# Reviewing a minibinder against RecX

An isoleucine at the end of a helix is the most distinctive residue of this site on the regulatory protein RecX from Chlorobiaceae. Glycines leave shallow ground beside it, and arginines and lysines line the edges.

Target sequence: MSDSDTRKALNRAIGYLGIREHSRQEIRGKLKRNGFSDETIEKVLERLDTLNLLDDLSFARNFIRSRTRVKPSGLYKLRYELRQKGVPDDIAEEALREYDSAAQCLNAALKKMPFLKGDQEHRRKKLHTHLVNRGFDSQTIRQTLDELLTN

Starting 90-residue minibinder: SDDEEREARRRALAAIVRRQLGKYRRGIRRILGSGISEAVEEAALDLISRLFEPRKEVRGKPVTAEEERRIAGILKERFKRLMRLQKLVQ

A model of the two together, with the target as the first chain:
């Protein structure tokens, strides 16, 4: 194994991390695609861990904030996306502990409502489908729709 | 067309990112070594796209001068972060 390869891979990882936080799996994936061996990648990840430059919990919290800033999202969708980014389930649940799903669902509904047409029954049905697609659970959706669309 | 407007904005954002990173390319190469500019550019395009090209029902808008100034400021801060990380690793 070449010290030159490890140095090159480490410098590339620093390039990524200098711009934004990354999960371990993101760094592994990017280094792999750039032709570094698994052995070199493991050495780089170990070095980054020793320097406290990998923090999957911080990554997950930043991902949630960034993802939901523009498009409010439900817990089902966020859990799925965090898993796809390689965040361990226990870390993902910790990052979501303070997540206000009800507030997010209300925000999603309010953003969608101006674009809905028809009577209240039609709008309620369309809004329900939209909120399901955003990953909200049934109870959260029901509470949100009852609050916004009273008979 | 909505797709043409979104692509035009995406191209404009990418052009701004590349111009701004050009200001730091020599410093990046000197401190991190040759070949690192691709990693920095890749990550910067991703970051700026996430911050400035959200997926909305509203069509993409032309990039404003204020947005360009914000992008420049963000990338300047991230270059300073790169310098700090390089010192920590070395």
């Amino acid at each position: 194994m070449s010290d030159s390869d490890t140095r090159k891979a480490l410098n590339r990882a620093i390039g990524y991390l200098g711009i934004r936080e990354h999960s371990r799996q993101e760094i592994r994936g990017k280094l792999k695609r750039n032709g570094f061996s698994d052995e070199t990648i493991e050495k780089v990840l170990e070095r980054l861990d020793t320097l406290n430059l990998l923090d999957d919990l911080s990554f997950a919290r930043n991902f949630i904030r960034s993802r939901t800033r523009v498009k409010p999202s439900g817990l089902y969708k966020l859990r799925y996306e965090l898993r796809q980014k390689g965040v361990p389930d226990d870390i993902a649940e910790e990052a979501l502990r303070e997540y206000d799903s009800a507030a997010q669902c209300l925000n999603a509904a309010l953003k969608k409502m101006p674009f809905l047409k028809g009577d209240q029954e039609h709008r309620r049905k369309k809004l329900h489908t939209h909120l399901v697609n955003r990953g909200f659970d049934s109870q959260t959706i029901r509470q949100t729709l009852d609050e916004l669309l009273t008979n | 067309s909505d797709d043409e407007e979104r692509e035009a904005r995406r191209r404009a954002l990418a052009a701004i990112v590349r111009r701004q990173l050009g200001k730091y390319r020599r410093g990046i190469r000197r401190i991190l070594g040759s070949g690192i500019s691709e990693a920095v550019e890749e990550a910067a395009l991703d970051l700026i796209s996430r911050l400035f090209e959200p997926r909305k029902e509203v069509r993409g808008k032309p990039v404003t001068a204020e947005e360009e100034r914000r992008i420049a400021g963000i990338l300047k801060e991230r270059f300073k972060r790169l310098m700090r990380l390089q010192k920590l690793v070395q």

The binder initially surrounded that isoleucine, target I19, with V40, A43 and L47 from helix 2 and R78 from helix 3. Every structure and outcome here was computed, and none was measured in an assay. Each mutant was built on, and compared with, the best design so far, called the incumbent. Residues belong to the binder unless assigned to the target.

## 1. E42I/R55I

Introducing E42I/R55I brought a large decline in predicted binding. E42 in helix 2 had rested against target Y16, while loop residue R55 grazed target V70. The mutant had no reliable pose, so the effects of the two charge losses could not be separated.

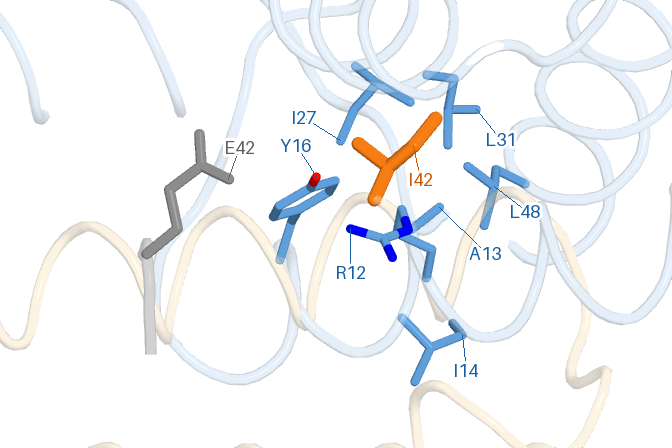
E42I laid onto the earlier pose near target R12 and Y16, with the old side chain gray, the new one orange and target residues blue. Each close-up shows one of several predicted models, with close polar atoms joined by dashes; the text follows the consensus of the predictions, so the two can differ.

## 2. R78Q

R78Q made for a likely poorer binder than the incumbent. Glutamine preserved arginine's packing against target I19 and its hydrogen bond to that backbone, although L32 lost its backbone hydrogen bond to target N11. Arginine's length or charge may have mattered beyond the hydrogen bond itself.

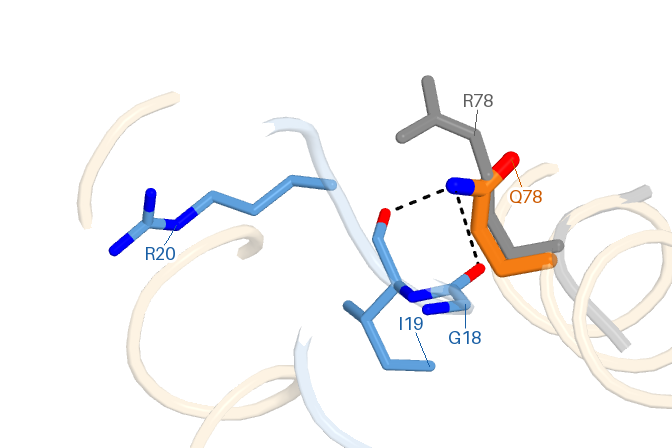
R78Q beside target G18, I19 and R20.

## 3. G35A

The G35A mutant's predicted engagement remained steady. The loop glycine's backbone hydrogen bond to target R12 gave way to a glancing contact, and L32's bond to target N11 disappeared. Neither bond seemed essential.

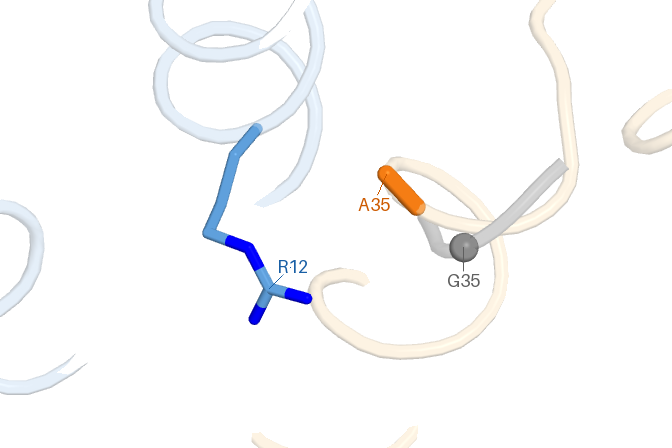
G35A beside target R12.

## 4. L32Y/R78E

Owing to L32Y/R78E, the modelled complex weakened sharply and had no dependable pose. L32 in helix 1 had hydrogen-bonded through its backbone to target N11. Glutamate at 78 could not replace arginine as a donor to the backbone of target I19, but the bulky tyrosine may also have contributed.

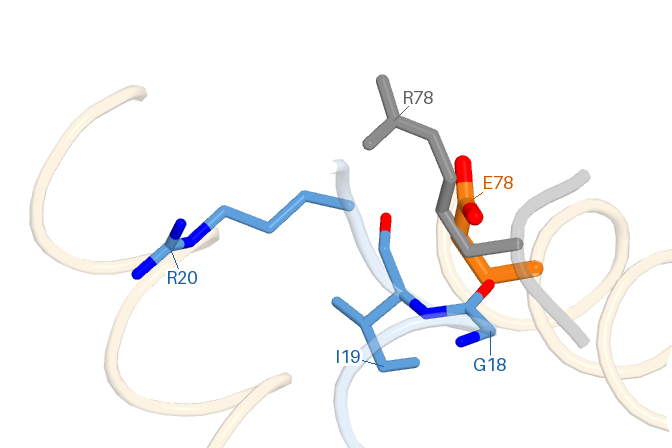
R78E near target G18, I19 and R20.

## 5. L85K/L88Y

Modelled with the target, L85K/L88Y was seemingly a far weaker binder, with no trustworthy pose. Both helix 3 leucines had lain against target L53, and L85 also against target L17. A charge and a large polar ring plausibly suited this greasy patch poorly, though neither was tested alone.

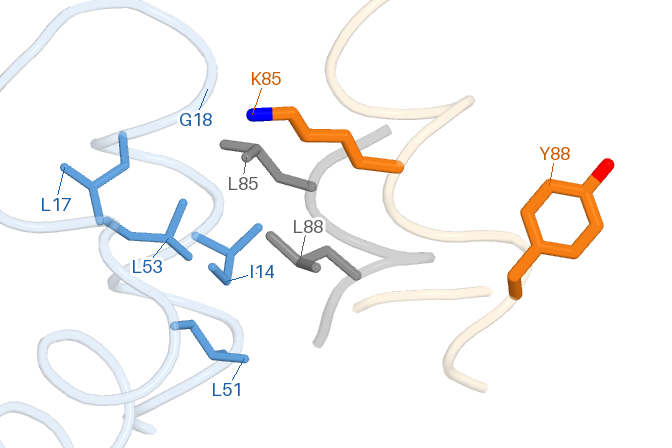
L85K/L88Y laid onto the earlier pose near target I14, L17, L51 and L53.

## 6. R78M

With R78M came a decline in predicted binding. Methionine still leaned on target I19 but could not donate a hydrogen bond to its backbone. L85 gained target I14, while L32, G35 and A39 lost contacts with target N11 or R12. Like glutamine, this neutral replacement apparently supplied only part of what arginine offered.

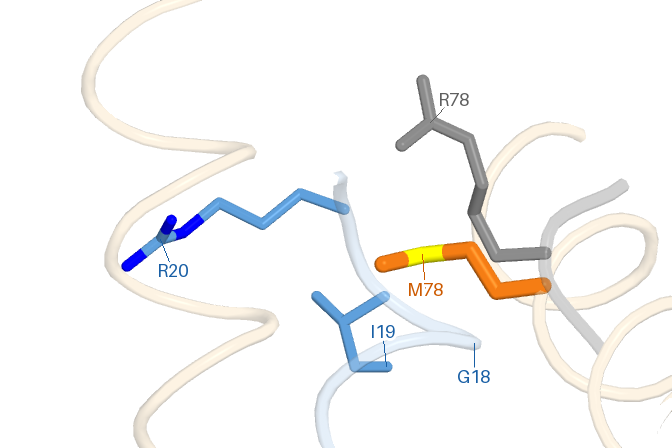
R78M beside target G18, I19 and R20.

## 7. I36V

I36V gave a likely better binder and became the incumbent. Isoleucine in helix 2 had packed against target N11 and R12, whereas valine kept only N11. L32 now also packed against target N11, and E42 formed a salt bridge with target R33. The smaller side chain may have let the helices settle more favorably.

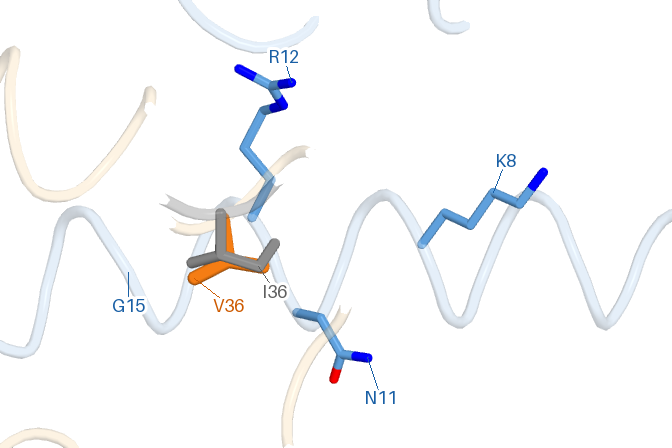
I36V among target K8, N11, R12 and G15.

## 8. E42D/L82N

Predicted engagement faded severely in the E42D/L82N mutant, leaving no credible pose. Aspartate shortened the side chain that had reached target R33. Asparagine put a polar group where L82, in helix 3, had covered target I14 and G18. Either could have been responsible.

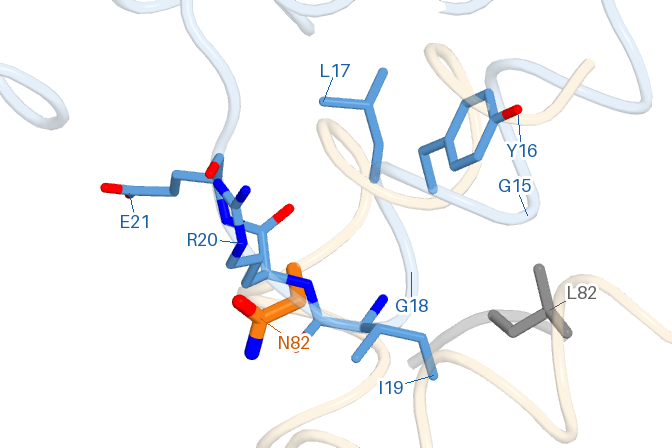
L82N laid onto the earlier pose near target G15, G18 and I19.

## 9. L32F

With L32F, the modelled complex held about as well as before. Phenylalanine kept leucine's packing and backbone hydrogen bond at target N11 and also reached target I14. The incumbent's salt bridges from E38 to target R12 and from E42 to target R33 were lost, perhaps offsetting that gain. L32 stayed.

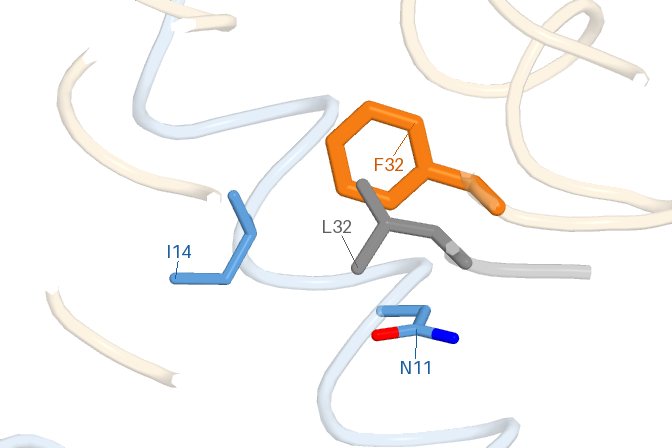
L32F beside target N11 and I14.

## 10. L88M

The L88M mutant seemed no different as a binder in the model. Leucine's packing against target L53 became light contact with target R47, L51 and L53, and the E38 and E42 salt bridges again vanished. This position apparently tolerated a flexible hydrophobic substitute, but the incumbent stood.

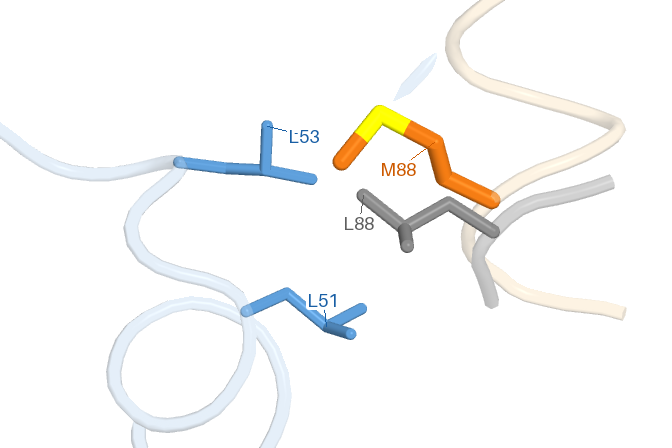
L88M beside target L51 and L53.

## 11. L82F

Introducing L82F produced a steep fall in predicted binding. The ring kept contact with target I14 but lay against target G15 instead of G18, and G35 lost its backbone hydrogen bond to target R12. Phenylalanine was probably too bulky or rigid for the shallow surface that leucine had fitted.

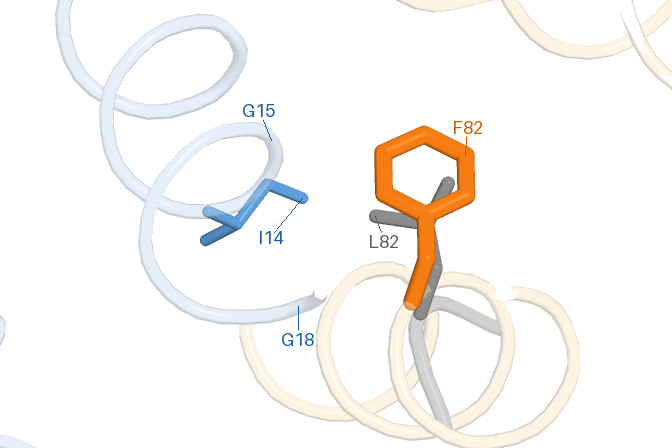
L82F against target I14, G15 and G18.

## 12. E42K/L85A

E42K/L85A was likely a much poorer binder than the incumbent, and its pose was unresolved. Lysine reversed the charge facing target R33, while alanine removed most of the side chain covering target I14 and L17. Repulsion and lost packing were both plausible causes.

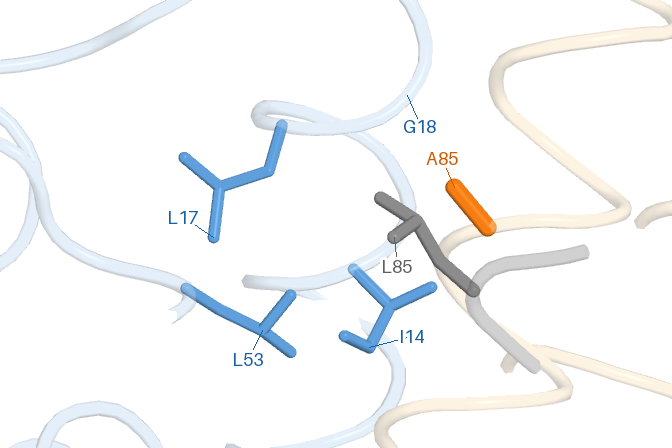
L85A laid onto the earlier pose near target I14, L17 and L53.

## 13. E38P

The E38P mutant's expected engagement faded. Glutamate had formed a salt bridge with target R12, while proline made no consistent target contact. Other mutants had lost that bridge without a net cost, so proline may also have disturbed helix 2.

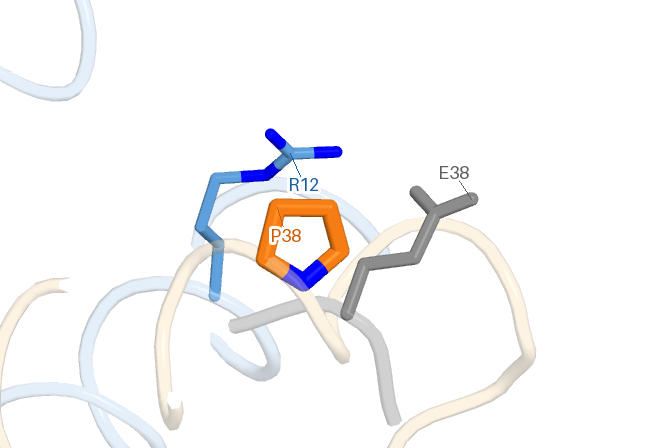
E38P near target R12.

## 14. R50D/R81N

Owing to R50D/R81N, the predicted complex strengthened, and this mutant became the incumbent. R50 in helix 2 had sat near the like-charged target R20, whereas aspartate made no lasting contact. In helix 3, R81 had packed against target G18 and hydrogen-bonded to the backbone of target L17, while asparagine bonded to the backbone of target G18. R55 gained packing against target V70, and E38 lost its salt bridge. Less repulsion from this basic surface may have helped, but neither mutation could be credited alone.

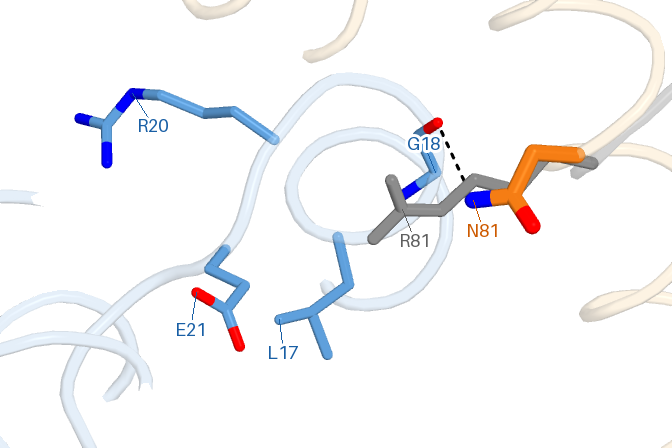
R81N near target L17, G18, R20 and E21.

## 15. R55P/Q86H

In the modelled complex, R55P/Q86H seemed on par with the incumbent, which was retained. Proline packed against target V70 as arginine had, suggesting that this loop contact needed no charge. In helix 3, Q86 had brushed target I14, and histidine only skimmed target N11 and I14.

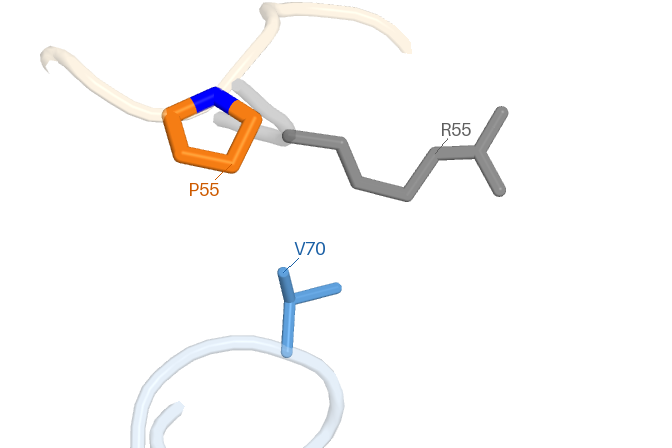
R55P beside target V70, with the old binder laid onto the new pose.

## 16. A39D

Introducing A39D lowered predicted binding. Alanine in helix 2 had nestled against target G15 and Y16. Aspartate kept contact with target Y16, hydrogen-bonded to it and formed a salt bridge with target R12. However, V36, A43 and L47 lost their packing against target N11, Y16 and I19, respectively. The larger, charged side chain may have pried the helix away.

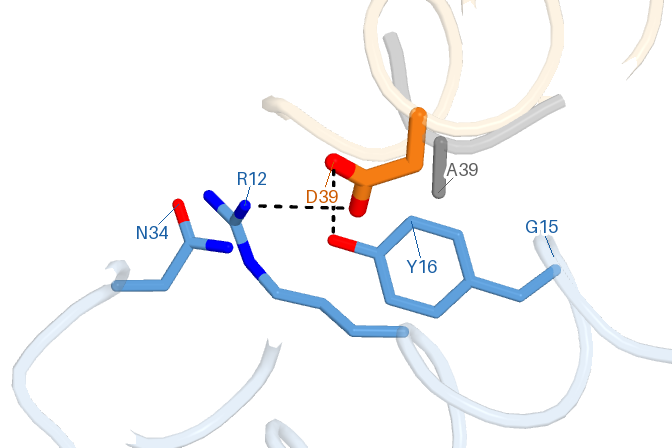
A39D among target R12, G15, Y16 and N34.

## The resulting design

The best design carried I36V/R50D/R81N. It had a confidently modelled interface and was predicted to bind far better than the start.

Final sequence: SDDEEREARRRALAAIVRRQLGKYRRGIRRILGSGVSEAVEEAALDLISDLFEPRKEVRGKPVTAEEERRIAGILKERFKNLMRLQKLVQ

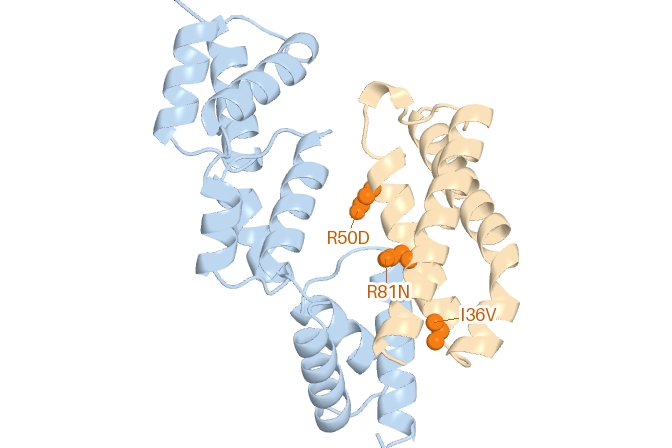
The whole final complex, with the target pale blue, the binder pale orange and side chains that differ from the start as orange spheres.

## What this target wants

The predictions favored close nonpolar packing along the target helix. That meant valine at 36 against target N11, alanine at 39 over target G15 and Y16, and leucine at 82 over target I14 and G18. V40, A43 and L47 enclosed target I19, though they were never varied. L85, L88 and V89 covered the patch formed by target I14, L17, L51 and L53, with evidence for L85 coming only from double mutants.

Among polar residues, the models favored arginine at 78, bonded to the backbone of target I19, and the pairing of D50 with N81. Acidic E42 and D46 complemented target K30, R33 and R20 in the final complex, although neither was tested alone. Positions 32, 35, 55, 86 and 88 showed some latitude.

The predictions argued against an aromatic ring at 82, proline at 38, replacing R78, and aspartate at 39, where new polar bonds came at the expense of the surrounding packing.